# Side-chain changes in a minibinder against a DUF7124 domain-containing protein

The starting design was a 74-residue minibinder that presented a short strand and two helices to its target, a DUF7124 domain-containing protein from unclassified Halobacteriales. All structures were predicted, and every binding outcome was computed from them rather than measured.

Target sequence: MAPAAGTMTLVIGFGALRRLADPAAAVADAENWSAALGVTAEDGTELRTFLDRNGVDPGFVAGGERLVNALVTVRQRVTTDRHVFVGATPEERSIAENVGWEYLPVEDAAERAGWAITDGGDGTGDGADADINVDGDSEG

Starting design: QPFMYMSIRSANRALKLLRFLSRYASSRRGRRQYRRARAFLEETKRYYRELLASPEGGRLSAEERAAIEEFLRQ

Predicted structure:
């Protein structure tokens, strides 16, 4: 069995990337322990703007297409023993596993790596946003 | 508009790997690795050509632009 730690491709989804308090530092850190590190987003323009604004410089970027297609393409371009996708939602987990990627929730990745997670504007902390409350439709 | 590209740092490393594989890879695994690296380098070149031609290219520092242009000459 080939060693997994030295031959891993790590791809961080944009939803997960936005959850990190210091995404530039997290990406730089992840490059130290993965053989290849990339980021991906369905909205390629939004991703490029985010990377530029936050000074994030991953080893590669795949954007502007559905997650399933991006992960298939990355497997076709990058040869390593393992392919791990860091994501933020159960839908992303299902997609990643269906195309042969291991899935790692961003909370777990952050805990293992020592990366801080931000609230991401979900209405907790200062200046809570009342629009996040879903009044009146909690009953089907 | 799907796109995929390497950072200039990674692209330059991939160029070195490609040269090695083109001369020494005789196995099926080595030839597959060569084809994959070449495809990724071509996608990366396409991305940077488009970037230099776009308004977003105007935000590149002179140093960044020079590194991209040097990569594209290879």
């Amino acid at each position: 069995m080939a060693p997994a730690a030295g031959t891993m491709t790590l791809v961080i989804g944009f939803g997960a990337l936005r959850r990190l308090a210091d995404p530039a530092a997290a990406v730089a850190d992840a490059e130290n322990w993965s053989a290849a590190l990339g980021v991906t987003a369905e909205d390629g323009t939004e991703l490029r703007t985010f990377l530029d604004r936050n000074g994030v410089d991953p080893g590669f970027v795949a954007g502007g297409e559905r997650l399933v297609n991006a992960l298939v393409t990355v497997r076709q371009r990058v040869t390593t023993d393992r392919h791990v996708f860091v994501g933020a939602t159960p839908e992303e987990r299902s997609i990643a596993e269906n195309v042969g990627w291991e899935y790692l929730p961003v909370e777990d990745a952050a805990e293992r790596a020592g990366w801080a997670i931000t609230d991401g504007g979900d209405g907790t902390g200062d200046g809570a946003d009342a629009d996040i409350n879903v009044d009146g439709d909690s009953e089907g | 508009q799907p796109f995929m590209y390497m950072s200039i740092r990674s692209a330059n490393r991939a160029l070195k790997l490609l040269r090695f594989l083109s001369r020494y890879a005789s196995s099926r695994r080595g030839r597959r690795q060569y084809r994959r690296a070449r495809a990724f380098l071509e996608e990366t070149k396409r991305y940077y050509r488009e970037l230099l031609a776009s308004p977003e290219g105007g935000r590149l520092s002179a140093e960044e632009r020079a590194a991209i242009e040097e990569f594209l000459r290879q």

Binder F3, Y5 and S7 formed backbone hydrogen bonds with target G63, V61 and G59, respectively, pairing the two chains edge to edge. Binder M4 and F40 lay against a patch that included target F60 and R77. In the binder's first helix, R9 formed salt bridges with target E31 and D57. In the second, R36 reached target Q76 and T79, and E43 paired with target R77.

## 1. E43D

Carrying E43D, the design was predicted to bind more strongly than the start, and it became the incumbent. The shorter acid kept the salt bridge with target R77. Binder M4 exchanged contact with target F60 for T73, while binder R36 lost a hydrogen bond to the target Q76 backbone. Aspartate may have let the helix settle more favorably.

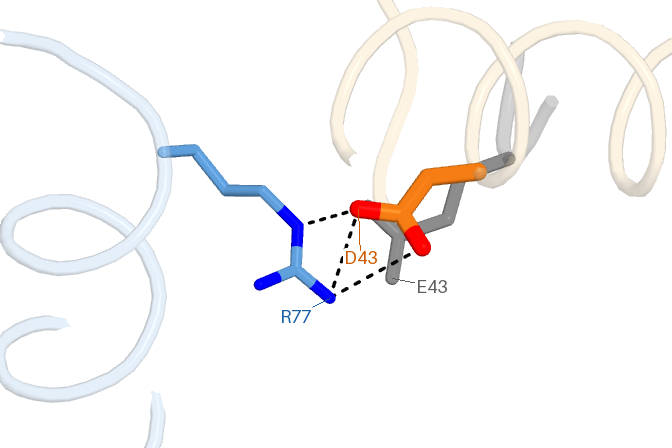
E43D beside target R77, with the old side chain in gray, the new in orange and target residues in blue. Throughout, dashed lines are the polar contacts of just the one model drawn; only those that persist from model to model count as bonds in the text.

## 2. S7D

S7D seemed to diminish predicted affinity sharply. The serine, in the loop after the binder's strand, had shared a backbone hydrogen bond with target G59, and the mutant could not be placed reliably. Added bulk, or a negative charge near target D57, may have disturbed this junction.

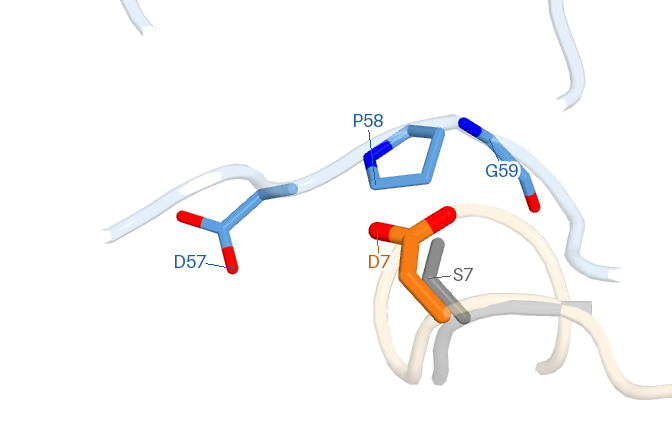
S7D with target D57, P58 and G59.

## 3. M6I and A37W

Set against the incumbent, the M6I/A37W mutant was modelled as a much weaker binder, with no dependable binding mode. Strand residue M6 had only grazed target G59 and F60, as second-helix A37 had target R77. Branching in the strand or a large ring on the helix could have interfered, but the effects were not separated.

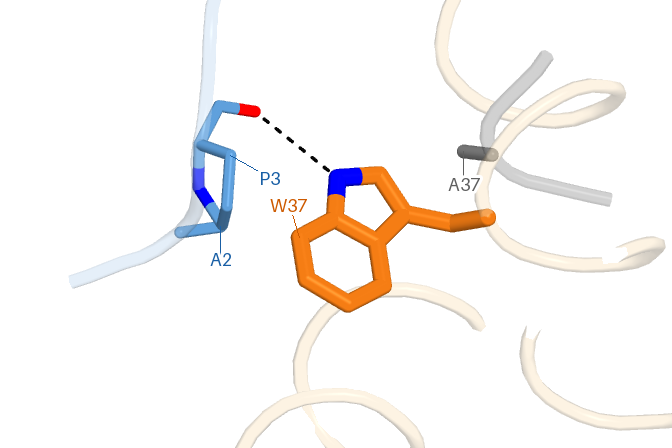
A37W with target A2 and P3.

## 4. Y5W and A37E

Were Y5W and A37E adopted, the target would be expected to be held far more weakly. Binder Y5 had rested on target V61 and paired with its backbone, whereas the mutant's placement was uncertain. The larger ring may have upset that pairing, although the new acid at position 37, near target R77, could also have contributed.

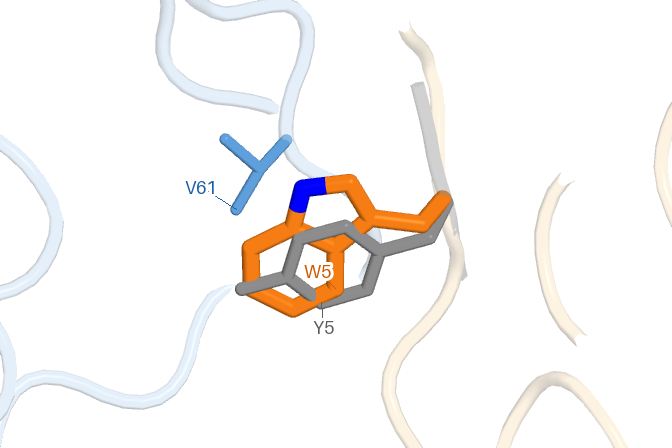
Y5W beside target V61.

## 5. R36F

With R36F, the design was predicted to bind much more weakly than the incumbent. Arginine had lain along target Q76 and R77 and hydrogen-bonded to T79. Phenylalanine, which has no polar side-chain group, merely brushed Q76 and R77. Binder F3, A39 and F40 also lost contact with target V61, R77 and V78, respectively, suggesting a wider loosening.

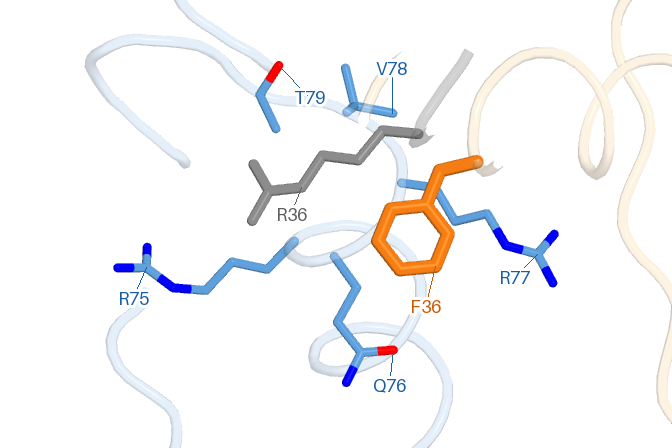
R36F with target residues R75 through T79.

## 6. Y5V and R9N

Together, Y5V and R9N appeared to reduce computed affinity greatly, and no well-defined complex emerged. Valine removed the ring that had covered target V61. Asparagine, short and neutral, could not reproduce arginine's salt bridges with target E31 and D57. Either loss might have been responsible.

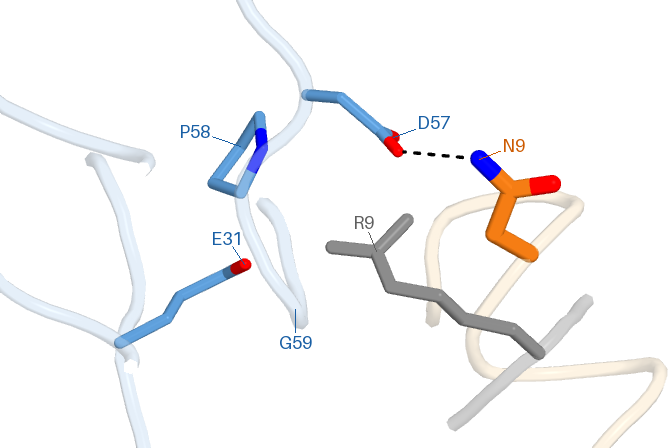
R9N with target E31, D57, P58 and G59.

## 7. F3H and S7W

The F3H/S7W mutant was a far weaker predicted binder than the incumbent and had no reliable orientation. Strand residue F3 had contacted target G44, V61 and G63, and binder S7 had bonded to target G59. Histidine made the first site more polar and tryptophan probably crowded the second, but their shares in the result were unknown.

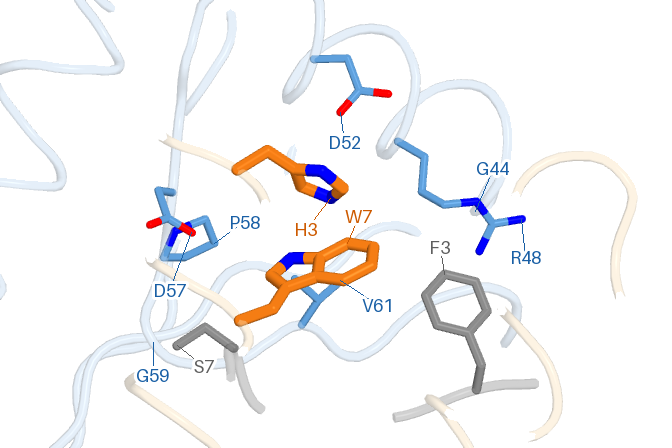
F3H and S7W laid onto the earlier design's pose, with target residues including G44, R48, D57, G59 and V61.

## 8. L15R and F40V

Adopting L15R and F40V was predicted to loosen the hold on the target considerably, and the mutant's position was unresolved. Binder F40 had nestled against target F60, R77 and V78, a space valine would probably underfill. L15, in the first helix, had no lasting target contact, though a charge there might have disturbed the binder's own fold.

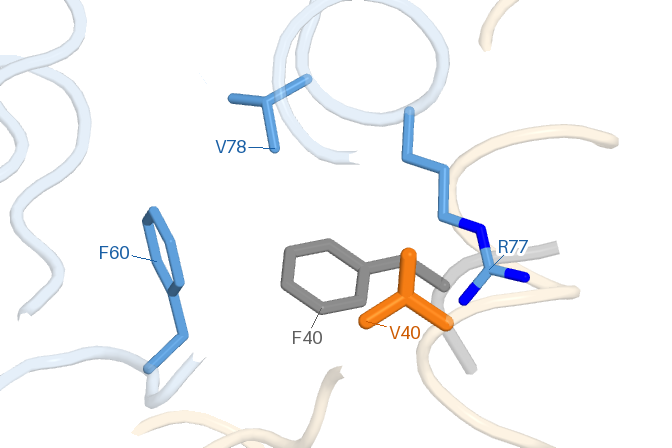
F40V with target F60, R77 and V78.

## 9. F20K

Carrying F20K, the design was predicted to bind more strongly, and the change joined E43D in the incumbent. Neither phenylalanine nor lysine at this first-helix position touched the target consistently, so the contacts did not explain the gain.

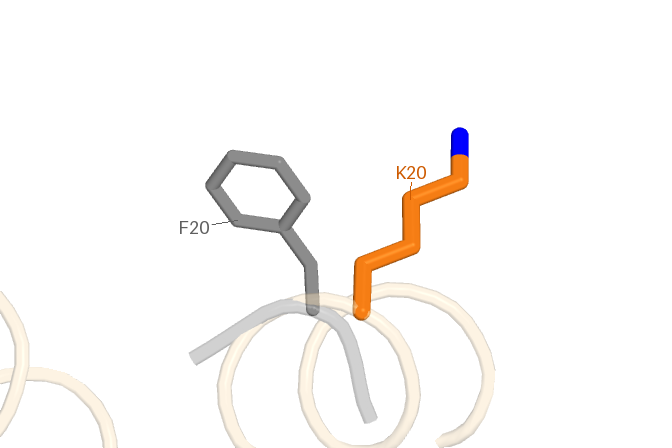
F20K, with no target residue close enough to be drawn.

## 10. R36N

R36N seemed to leave predicted affinity about intact and was not carried forward. Asparagine gave up a hydrogen bond to the target V78 backbone but kept the bond to T79 and the packing against Q76 and R77. Considered alongside R36F, this suggested that polarity mattered more here than positive charge.

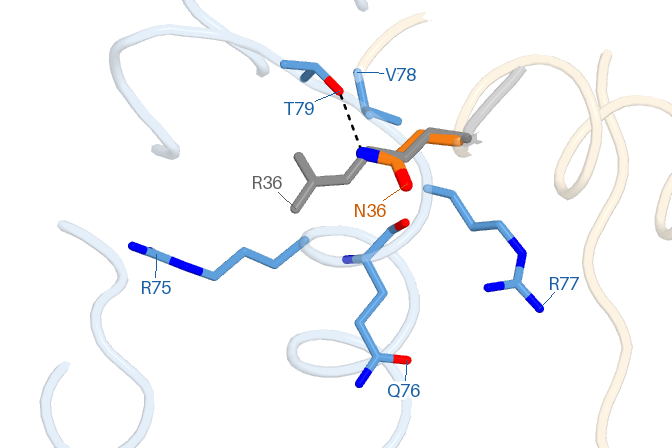
R36N with target residues R75 through T79.

## 11. Q1I and D43E

Relative to the incumbent, the Q1I/D43E mutant was computed to be a much weaker binder. Either residue at the binder's N-terminus only skimmed target G63 and G64. Glutamate kept the salt bridge with target R77 but lost aspartate's packing against it. Binder M4 and R36 parted from target T73 and R77, respectively, while binder S7 gained packing against target G59. The direction agreed with the first mutant, though Q1I may have contributed.

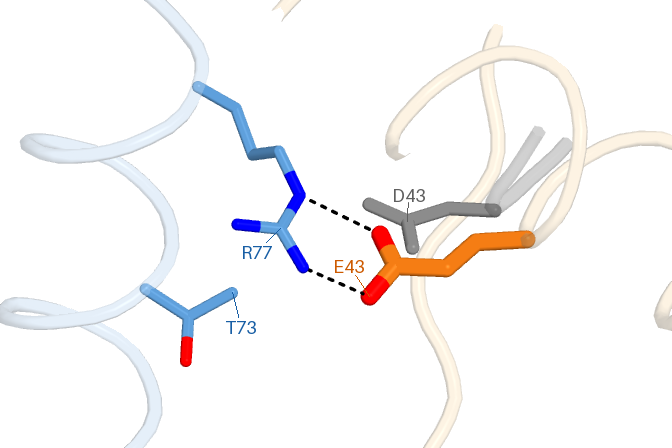
D43E with target T73 and R77.

## 12. F3W

With F3W adopted, the target would be held far more weakly, according to the prediction. Tryptophan preserved the backbone bond with target G63 and the contacts with G44, V61 and G63, losing only G64. That small difference did not readily explain so large a drop, although the bigger ring may have fitted this glycine-rich surface poorly.

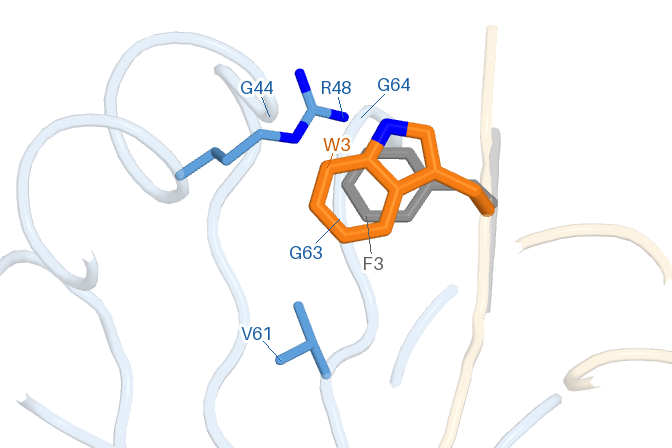
F3W with target G44, R48, V61, G63 and G64.

## 13. Y5R

Bearing Y5R, the design was expected to bind much more weakly than the incumbent. Tyrosine's packing and backbone bond with target V61 gave way to an ill-defined complex. A flexible, charged side chain was probably a poor substitute for a ring against that nonpolar residue.

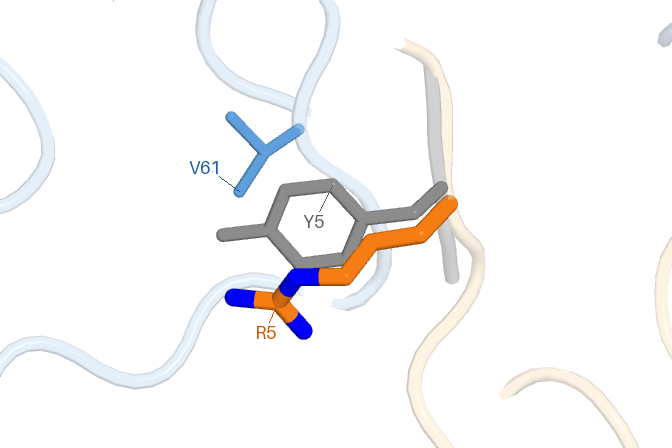
Y5R beside target V61.

## 14. M4L and R32K

M4L with R32K seemed to enhance predicted affinity, and both entered the incumbent. Methionine had reached from the strand to target F60, A62, T73, V74 and R77, whereas leucine contacted only A62. Second-helix position 32 stayed at the fringe of target T79. Binder R36 gained packing against T79, and binder F40 lost target V78. These contacts did not clearly explain the gain, and neither change could be credited alone.

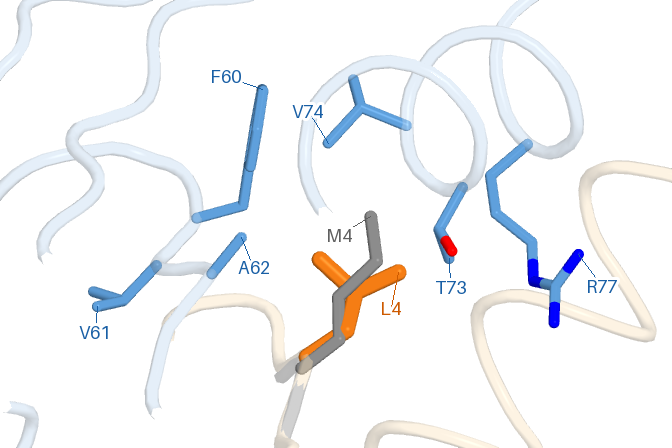
M4L with target F60, V61, A62, T73, V74 and R77.

## 15. S10L and L17Y

The S10L/L17Y mutant, set against the new incumbent, was a far weaker binder in the model. In the first helix, leucine still touched target G59 but lacked serine's hydrogen bond to its backbone, while Y17 made a new contact with target A2. Binder R36 shifted its hydrogen bond from target V78 to T79, and binder F40 regained V78. Loss of the hydroxyl was a plausible cause, though it was not tested alone.

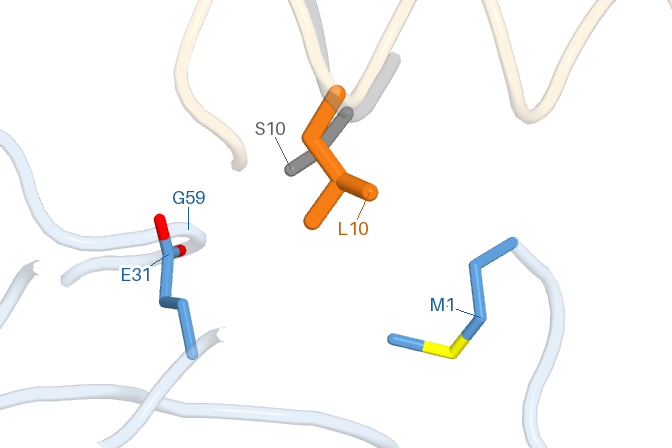
S10L with target M1, E31 and G59.

## 16. Y47H

Were Y47H adopted, the predicted hold on the target would be much weaker. This second-helix tyrosine had hydrogen-bonded to target R48, whereas the shorter histidine made no persistent contact. Binder F3 moved from target G44 and V61 to E65, A70 and T73, and binder P2 left target E65. Tyrosine may therefore have helped keep the strand's N-terminal end in place.

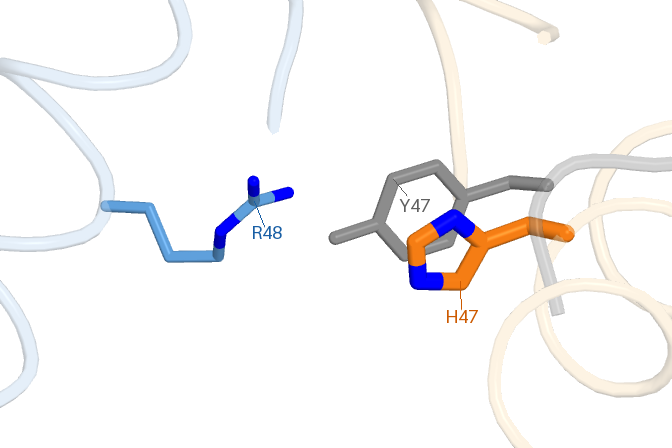
Y47H beside target R48.

## 17. S7V

Carrying S7V, the design was predicted to bind far more weakly than the incumbent and could not be positioned with confidence. Serine had both touched target G59 and bonded to it through the backbone. Valine is uncharged, so repulsion alone was unlikely to explain this position's sensitivity.

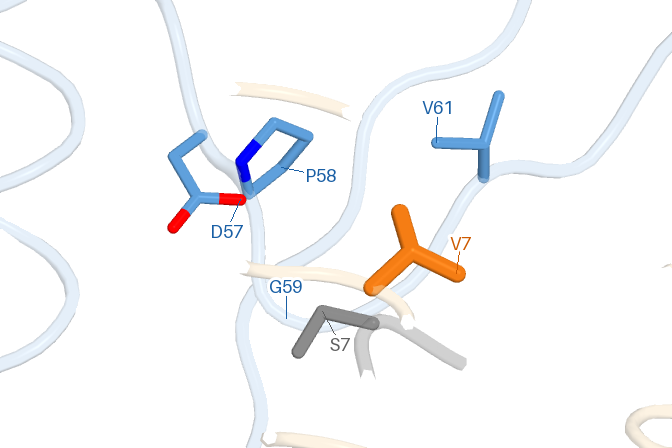
S7V laid onto the earlier design's pose, with target D57, P58, G59 and V61.

## 18. S7L

S7L appeared to lower modelled affinity steeply. No trustworthy arrangement replaced serine's close fit against target G59. Acidic, aromatic and aliphatic replacements had all fared alike (tryptophan only in a pair), suggesting that this loop depended on serine's small size, its hydroxyl or both.

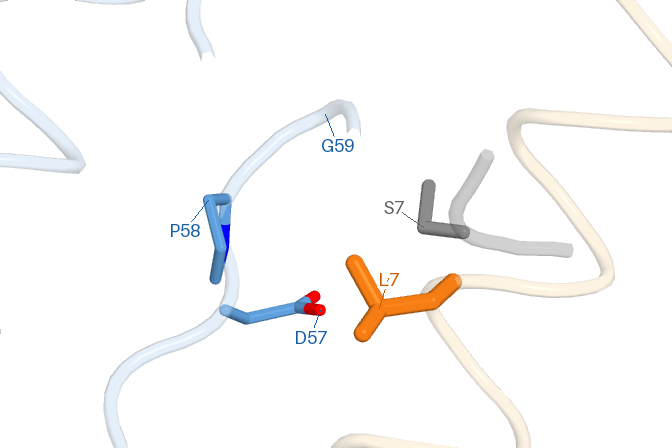
S7L with target D57, P58 and G59.

## The final design and what the target favors

The best design carried M4L, F20K, R32K and E43D. It was predicted to bind far more strongly than the start, with a confidently modelled interface. Its second helix also engaged target A5 and D81 through R29, and target P3 and T79 through Q33.

Final design: QPFLYMSIRSANRALKLLRKLSRYASSRRGRKQYRRARAFLEDTKRYYRELLASPEGGRLSAEERAAIEEFLRQ

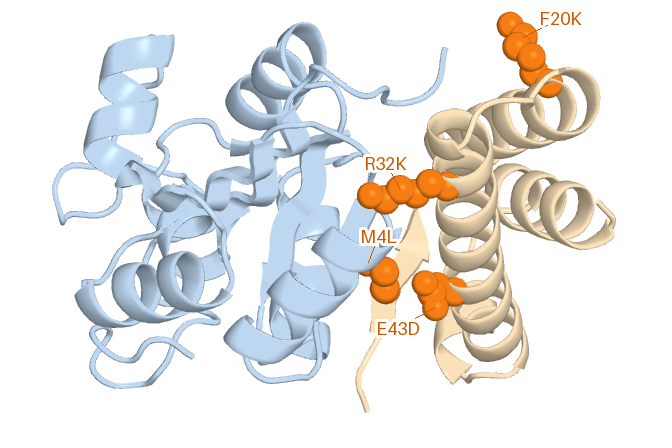
The whole final complex, with the target in pale blue, the binder in pale orange and side chains that differ from the start as orange spheres.

The predictions favored a binder strand paired with the target backbone from G59 to G63, with phenylalanine at position 3, tyrosine at 5 and serine at 7. Leucine served at position 4, at least alongside K32. In the first helix, they appeared to favor arginine at 9 for target E31 and D57 and serine at 10 for target G59, although neither was varied alone.

In the second helix, they favored a hydrogen-bonding side chain at 36 near target V78 and T79, aspartate at 43 against target R77, and tyrosine at 47 for target R48. Phenylalanine at 40, beside target F60, was supported only by a double mutant. Away from the interface, lysine was preferred to phenylalanine at 20. The predictions argued against enlarging binder positions 3 or 7, placing arginine at 5 or phenylalanine at 36, and shortening the side chain at 47.